# Side-chain swaps in a minibinder against a DUF2452 protein

The target was a bacterial DUF2452 domain-containing protein.

Target sequence: MSLKIKGILQKINFIETDMDLHKQILVSIPSHEKTEIKAIISRIADKKQQIHELRQKIKQIDEDEYNKIIAIENSVLTFRQIAKDKQFTQVNTLNESGVCFITFIDGTRLDCLVTAKEENGNWTVLTLEGETKEYPGELIK

Starting binder sequence: DFFSRIPRYRRMGRSDPLVRFVLEDMDEALAGAANALRDIKASGLSGGEKRREQAKVFALFRQEMAFFEKMLDFID

Computed backbone of the complex, before any changes:
């Protein structure tokens, strides 16, 4: 990896860190502070655009390295690092349940996250195995 | 609830750039979560380690969904 690409990746990392801080601030803002919420969303959008432009610079320098970087950003290593750095493991009874499972009318359970309730009545879920599935809502309690 | 509103937000995103931005960021987060879960399943980790790492991905994605809900509630 070239020194130019390392420098661009470092800039991306700084912007991502700052964007994560902005996301944390947004969660703490009371919902009636609409001007501040909109300003934070706009700043996050601007940072995402800056990252995109920096990634395009990497692509212009080395398209193969660009393709590797895009794949890594969607990989388990990135999500595993974020999950390890969050304070979820500080809870002695860490529980992946709650909204994290559905119970069918026959009483069986599926560990999943609901991601949408579709207009056709189906529920779209993400399973623990990383699969997107749909189930008829009438079969779910 | 939030998940029942997703189809309406998709329709709003056709004409509202802020809604579209949030929906695209949600889609990227979902794709990232799905990829991480698949990689953990395929890994050489023990079954207990896989379950713990998958649970962390679920918890992080739930936290991100709460953030997206807040943004869309404001826009809506």
């Amino acid at each position: 990896m070239s020194l130019k690409i390392k420098g661009i990746l470092q800039k991306i990392n700084f912007i991502e860190t700052d964007m994560d801080l902005h996301k944390q601030i947004l969660v703490s803002i009371p919902s009636h502070e609409k001007t501040e919420i909109k300003a934070i969303i706009s700043r996050i959008a601007d940072k995402k655009q800056q990252i995109h432009e920096l990634r395009q610079k990497i692509k212009q320098i080395d398209e193969d390295e660009y393709n590797k970087i895009i794949a890594i950003e969607n990989s388990v290593l990135t999500f595993r690092q974020i999950a390890k750095d969050k304070q979820f493991t500080q809870v002695n009874t860490l529980n992946e349940s709650g909204v994290c499972f559905i119970t069918f009318i026959d009483g069986t359970r599926l560990d999943c996250l609901v991601t949408a309730k579709e207009e056709n009545g189906n529920w779209t879920v993400l399973t623990l195995e990383g699969e997107t599935k749909e189930y008829p809502g009438e079969l779910i309690k | 609830d939030f998940f029942s509103r997703i189809p309406r937000y998709r329709r709003m995103g056709r004409s509202d750039p802020l809604v579209r931005f949030v929906l695209e960021d949600m889609d990227e987060a979902l794709a990232g979560a799905a990829n991480a879960l698949r990689d953990i399943k395929a890994s050489g980790l023990s079954g207990g380690e896989k379950r713990r790492e998958q649970a962390k991905v679920f918890a992080l994605f739930r936290q991100e969904m709460a953030f997206f809900e807040k943004m869309l509630d404001f826009i809506d």

All structures and binding effects were evaluated by computation rather than measured.

## Trial 1: F58L

Binder Phe58, in helix 3, lay against target Cys100, Cys112, Leu113, Thr127 and Leu128. With F58L engineered in, the binder was predicted to be an essentially unchanged partner, so the starting design remained the reference, the best design so far. In a shifted pose, Leu58 touched target Cys112, Leu126 and Leu128, suggesting that this largely nonpolar patch did not require an aromatic ring.

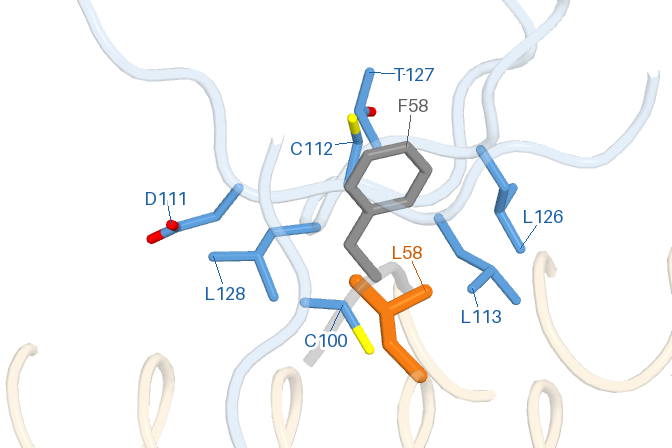
F58L beside target Cys112, Leu126 and Leu128, with the old side chain in gray, the new one in orange and target residues in blue. The close-ups each come from a single predicted structure, whose polar contacts are dashed; the text goes by what most predictions agree on, which may be fewer bonds.

## Trial 2: D1S and F3R

The binder's N-terminal Asp1 formed a salt bridge with target Lys117, while Phe3 in helix 1 covered target Val114, Thr115 and Ala116. When the D1S/F3R variant was compared with the reference, its predicted binding was judged equivalent, and it was set aside. Ser1 only grazed Lys117, but Arg3 kept the packing and a backbone-to-backbone hydrogen bond with that lysine, and also bonded to the Val114 backbone. Position 3 apparently did not need phenylalanine.

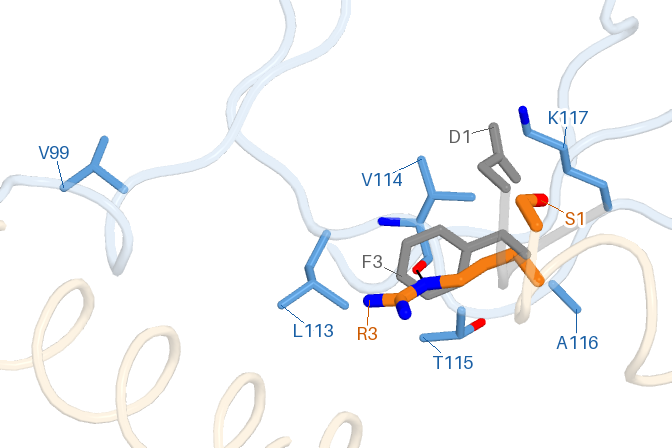
D1S and F3R beside target Val114, Thr115, Ala116 and Lys117.

## Trial 3: L30M and F58Y

Binder Leu30, in helix 2, rested on target Leu126, near the patch occupied by binder Phe58. Built from the reference, the L30M/F58Y variant was predicted to be the weaker binder and was dropped. Its pose was too uncertain to interpret. Burying a tyrosine hydroxyl may have been costly, but the more flexible methionine could equally have been responsible.

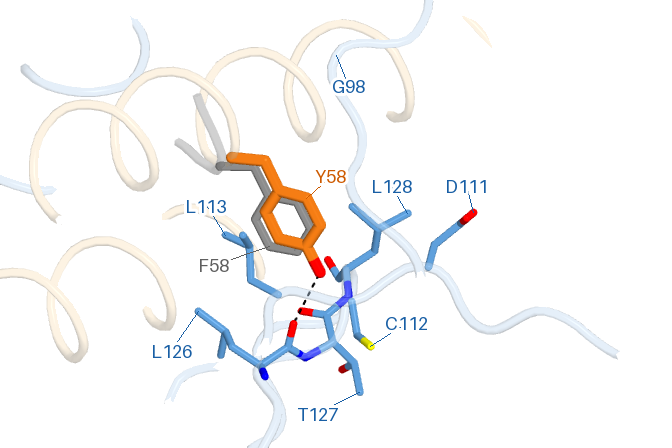
F58Y with target Cys112, Leu113, Leu126 and Leu128.

## Trial 4: R10Y and K70S

Binder Arg10, in helix 1, paired with target Glu118, and binder Lys70, in helix 3, hydrogen-bonded to the backbone of target Val27 and Ile29. The binder with R10Y and K70S was predicted to underperform the reference and was not kept. It could not be placed reliably. Tyrosine lacks arginine's charge and serine lacks lysine's reach, so either swap might have removed a useful polar contact.

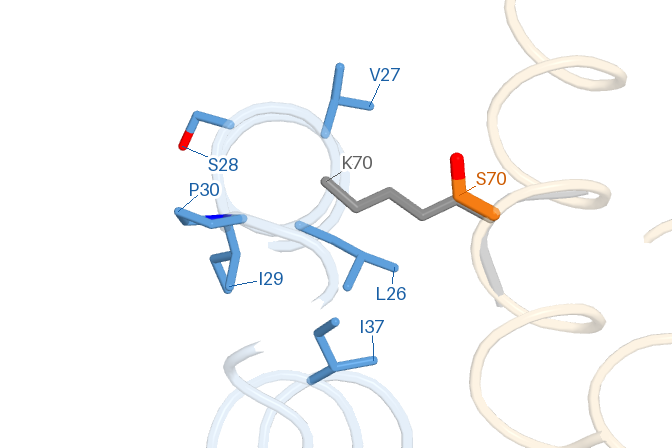
K70S, laid onto the earlier design's pose, near target Val27, Ser28 and Ile29.

## Trial 5: F21M

Binder Phe21, in helix 2, sat against target Ala45. F21M was expected to leave affinity intact, and the reference stood. Met21 leaned on target Lys48 instead, while binder Phe61 gained a contact and a few others lapsed. A flexible nonpolar chain seemed an adequate substitute for the ring.

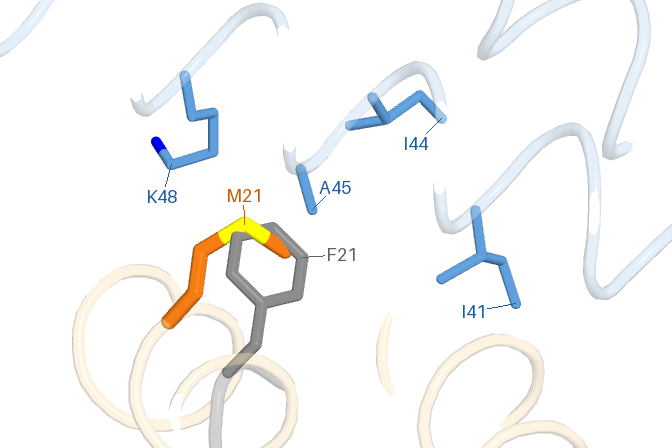
F21M with target Ile41, Ile44, Ala45 and Lys48.

## Trial 6: K56A and I75L

Neither Lys56 nor Ile75, both in binder helix 3, touched the target consistently. Assessed with K56A and I75L, the binder outperformed the reference in prediction and replaced it. Ala56 still made no steady contact, but Leu75 reached target Ile41, and binder Leu18 met target Lys38. Leucine's different branching may have suited this nonpolar contact, and both new residues generally favor helices, although neither swap was tested alone.

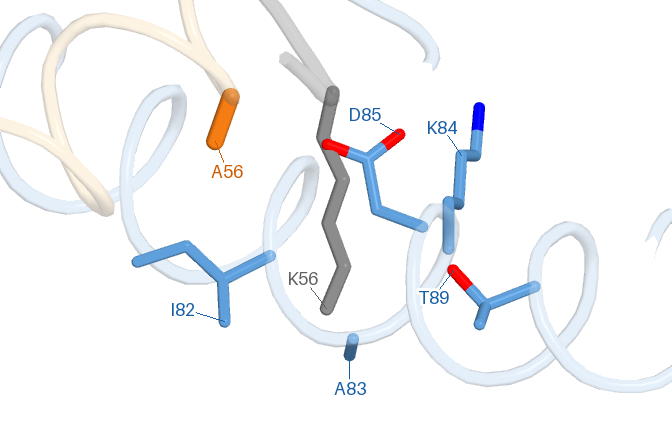
K56A with target Ile82, Ala83, Lys84 and Asp85.

## Trial 7: I6L and D25P

Binder Ile6, in helix 1, touched target Ala116, and binder Asp25, in helix 2, formed a salt bridge with target Lys48. With I6L and D25P introduced, the binder was predicted to be a far looser partner and was discarded. No dependable pose emerged. Proline was the likelier cause, since it removes the charge and interrupts helical hydrogen bonding, though I6L could have contributed.

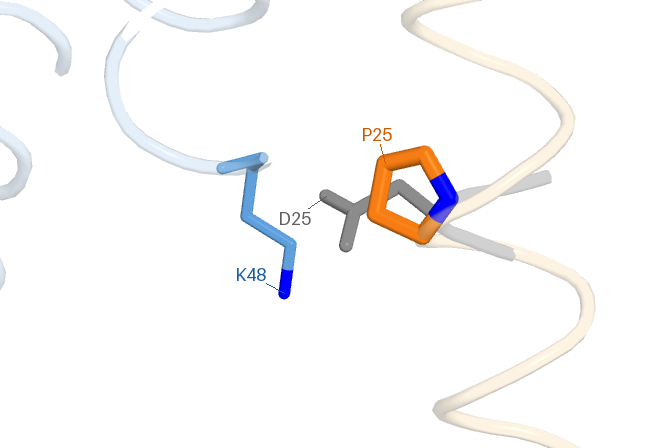
D25P, laid onto the earlier design's pose, beside target Lys48.

## Trial 8: F3A and F67L

Binder Phe3 lay along target Val114 to Lys117, and binder Phe67, in helix 3, touched target Lys23. The F3A/F67L variant was weighed against the reference; its predicted binding was judged better, and both swaps were carried forward. Ala3 retained the backbone hydrogen bond and most of the packing, and Leu67 still met Lys23. Binder Ser4 and Phe61 gained contacts with target Lys117 and Leu126, respectively. Smaller side chains perhaps let the surfaces settle together, but the credit could not be divided.

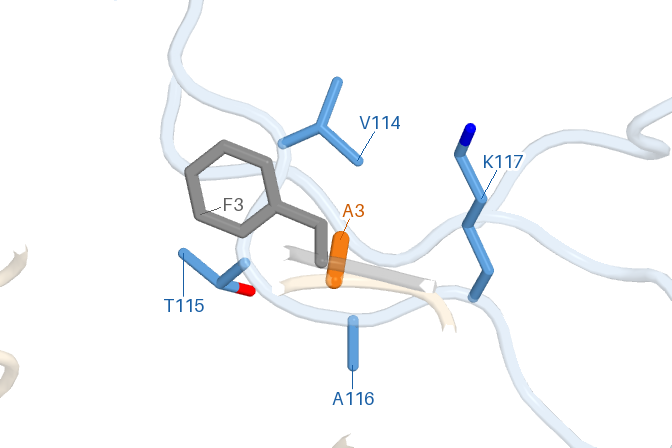
F3A beside target Val114, Thr115, Ala116 and Lys117.

## Trial 9: E28W and R52W

Binder Glu28, in helix 2, paired with target Lys48, whereas binder Arg52, in helix 3, had no steady partner. The E28W/R52W variant, built from the reference, was modelled as neither stronger nor weaker and was not adopted. Trp28 rested on target Asn74, and Trp52 merely brushed target Gln90. Either the salt bridge was dispensable or the new packing offset its loss.

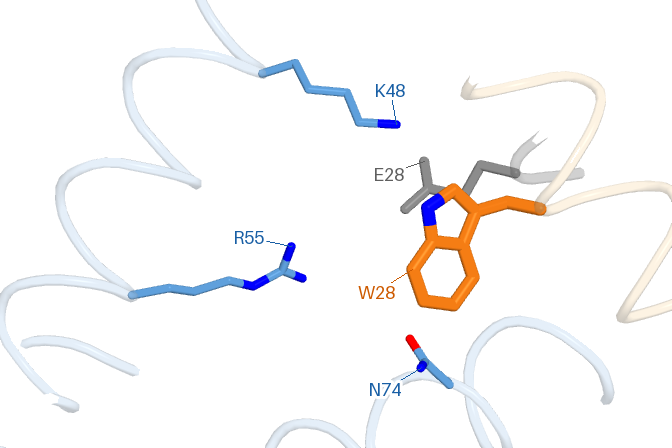
E28W with target Lys48, Arg55 and Asn74.

## Trial 10: F58W

In the reference, binder Phe58 contacted target Cys112, Leu113, Thr127 and Leu128. The binder with F58W matched the reference in predicted binding, so phenylalanine stayed. Trp58 extended to target Val99 and Cys100 but left Leu113, and binder Arg51 lost its salt bridge with target Asp111. The patch appeared to accept nonpolar side chains from leucine to tryptophan without rewarding size.

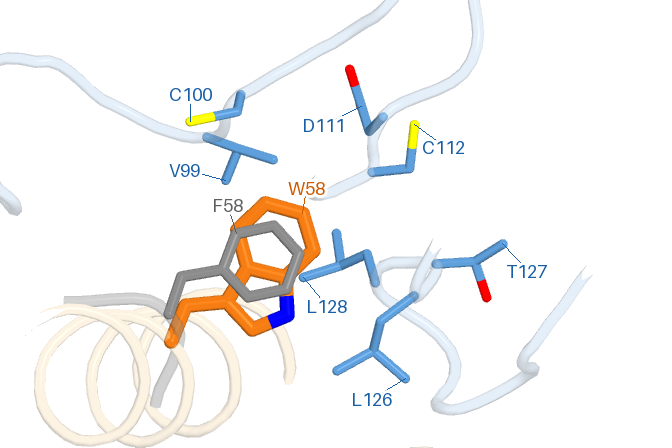
F58W among target Val99, Cys100, Asp111, Cys112 and Leu128.

## Trial 11: D1W and R51F

Binder Asp1 and Arg51, the latter in helix 3, formed salt bridges with target Lys117 and Asp111, respectively. Together, D1W and R51F were expected to lower affinity and were rejected. Trp1 lay against target Val114 and Lys117, Phe51 met target Val99 and Leu128, and binder Ser4 lost its contact. Aromatic packing apparently failed to replace two charge pairs, although each pair had disappeared separately, in trials 2 and 10, without a net penalty.

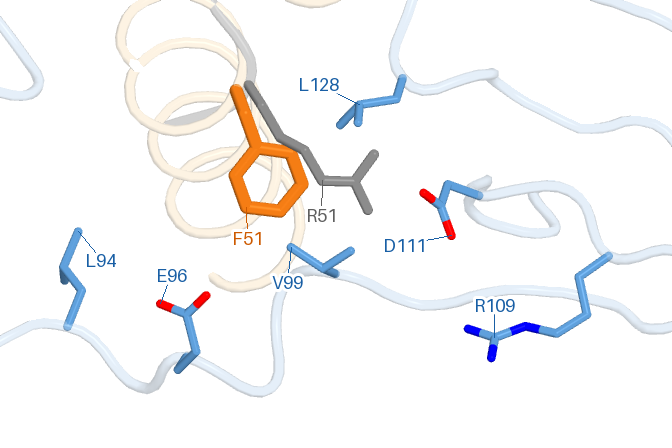
R51F with target Val99, Asp111 and Leu128.

## Trial 12: P7Y and R62N

Binder Pro7, in helix 1, sat against target Glu118 and Glu119. Binder Arg62, in helix 3, lay across target Cys100 and Leu113 and hydrogen-bonded to the target backbone at Ser97. Assessed with P7Y and R62N, the binder fell far below the reference in predicted binding and was abandoned. Its placement was unreliable. Tyrosine may have crowded the proline's site, or asparagine may have been too short to reproduce arginine's contacts.

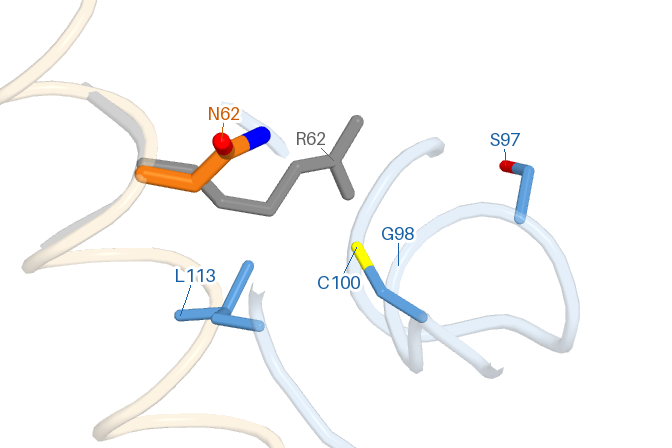
R62N with target Ser97, Gly98, Cys100 and Leu113.

## Trial 13: F74A

Binder Phe74, near the end of helix 3, touched target Ser31 and Ile37. With F74A engineered in, the binder was predicted to be a far tighter partner and became the reference. Ala74 nestled against target Lys34 and Ile37, while binder Ala34, Leu60 and Lys70 gained contacts with target Gly130, Ala83 and Ile37, respectively. The ring had probably propped the helix away from a surface better suited to a methyl group.

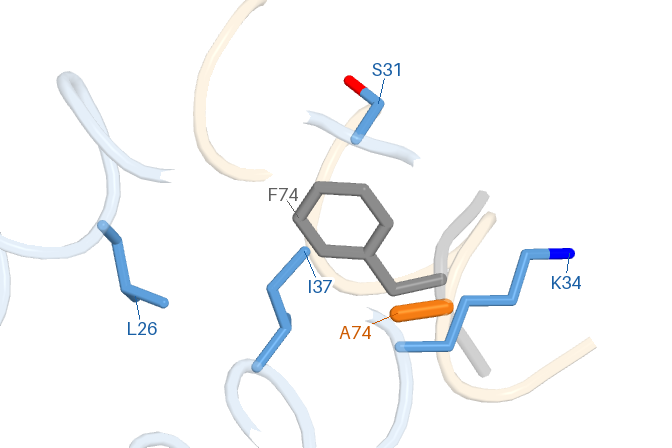
F74A with target Leu26, Ser31, Lys34 and Ile37.

## Trial 14: D39S and L67V

Binder Asp39, in helix 2, touched target Val76, and binder Leu67 lay against target Lys23, Leu26 and Val27. Compared with the reference, the D39S/L67V variant was judged equivalent in predicted binding and was not retained. Ser39 preserved its contact, whereas Val67 only skimmed the leucine's three partners. Neither the charge at position 39 nor close packing at position 67 seemed essential.

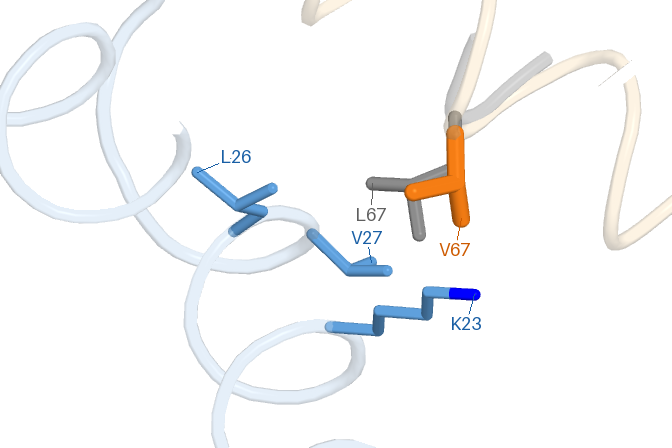
L67V with target Lys23, Leu26 and Val27.

## Trial 15: F21S

Binder Phe21 now covered target Ile44, Ala45 and Lys48. Made from the reference, the F21S variant was computed to bind neither more nor less strongly, and the reference held. Ser21 hydrogen-bonded to target Lys48, which paired with binder Glu24 in place of Glu28. Binder Leu18 and Val22 reached target Ile41, while binder Asp25 lost a salt bridge with target Lys23. The new contacts plausibly compensated for the missing ring.

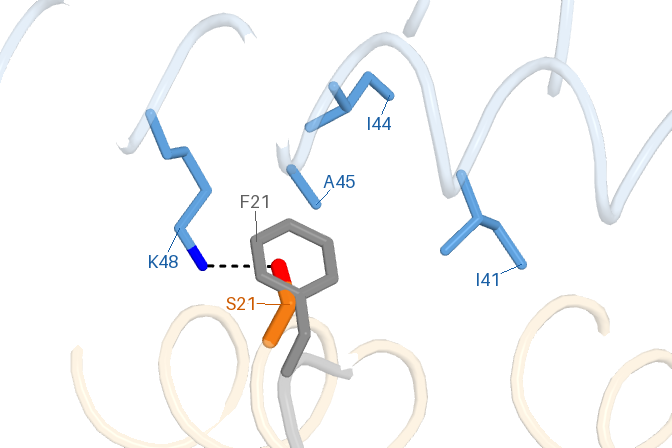
F21S with target Ile41, Ile44, Ala45 and Lys48.

## Trial 16: E53Q and A74I

In binder helix 3, Glu53 had no consistent contact, and Ala74 touched target Lys34 and Ile37. The binder with E53Q and A74I was predicted to underperform the reference by a wide margin and was dropped. Gln53 grazed target Ile82, and Ile74 retained only target Ile37. Binder Leu60, Leu67 and Lys70 each lost a contact. Renewed bulk at position 74 was the likely cause, consistent with F74A, although E53Q could not be excluded.

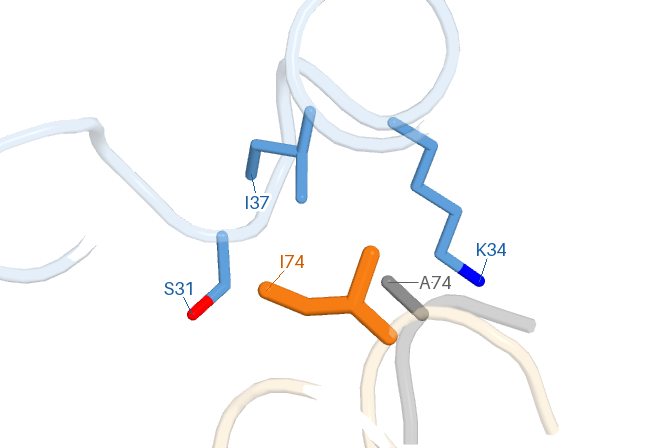
A74I with target Ser31, Lys34 and Ile37.

## The final design and the target's preferences

The best design came from trial 13 and carried F3A, K56A, F67L, F74A and I75L. It was predicted to bind far better than the start, with a confidently modelled interface.

Final binder sequence: DFASRIPRYRRMGRSDPLVRFVLEDMDEALAGAANALRDIKASGLSGGEKRREQAAVFALFRQEMALFEKMLDALD

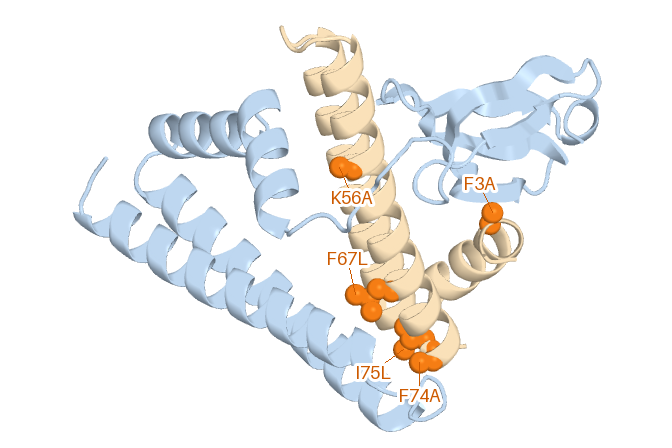
The final complex, with the target in pale blue, the binder in pale orange and side chains that differ from the start as orange spheres.

The predictions favored a nonpolar center, with binder Leu30, Leu37, Phe58 and Phe61 covering the patch around target Leu113, Leu126 and Leu128. Leucine and tryptophan also served at position 58. Around this center, binder Asp1, Arg10, Arg11, Asp25 and Arg51 met opposite charges, Arg62 lay across the target surface, and Lys70 hydrogen-bonded to its backbone.

The clearest predicted preference was for a small residue at binder position 74, facing target Lys34 and Ile37. Leucine at binder positions 67 and 75 and alanine at 3 and 56 were also favored, though only as parts of paired swaps. Position 21 accepted aromatic, flexible nonpolar or small polar side chains.

The predictions argued against bulk at position 74 and, less certainly, proline within helix 2. They also disfavored the combinations L30M/F58Y, R10Y/K70S, D1W/R51F and P7Y/R62N, the last three of which introduced aromatic rings while removing charged interface residues. Overall, they favored close nonpolar packing without excess bulk, with the long charged side chains around it left in place.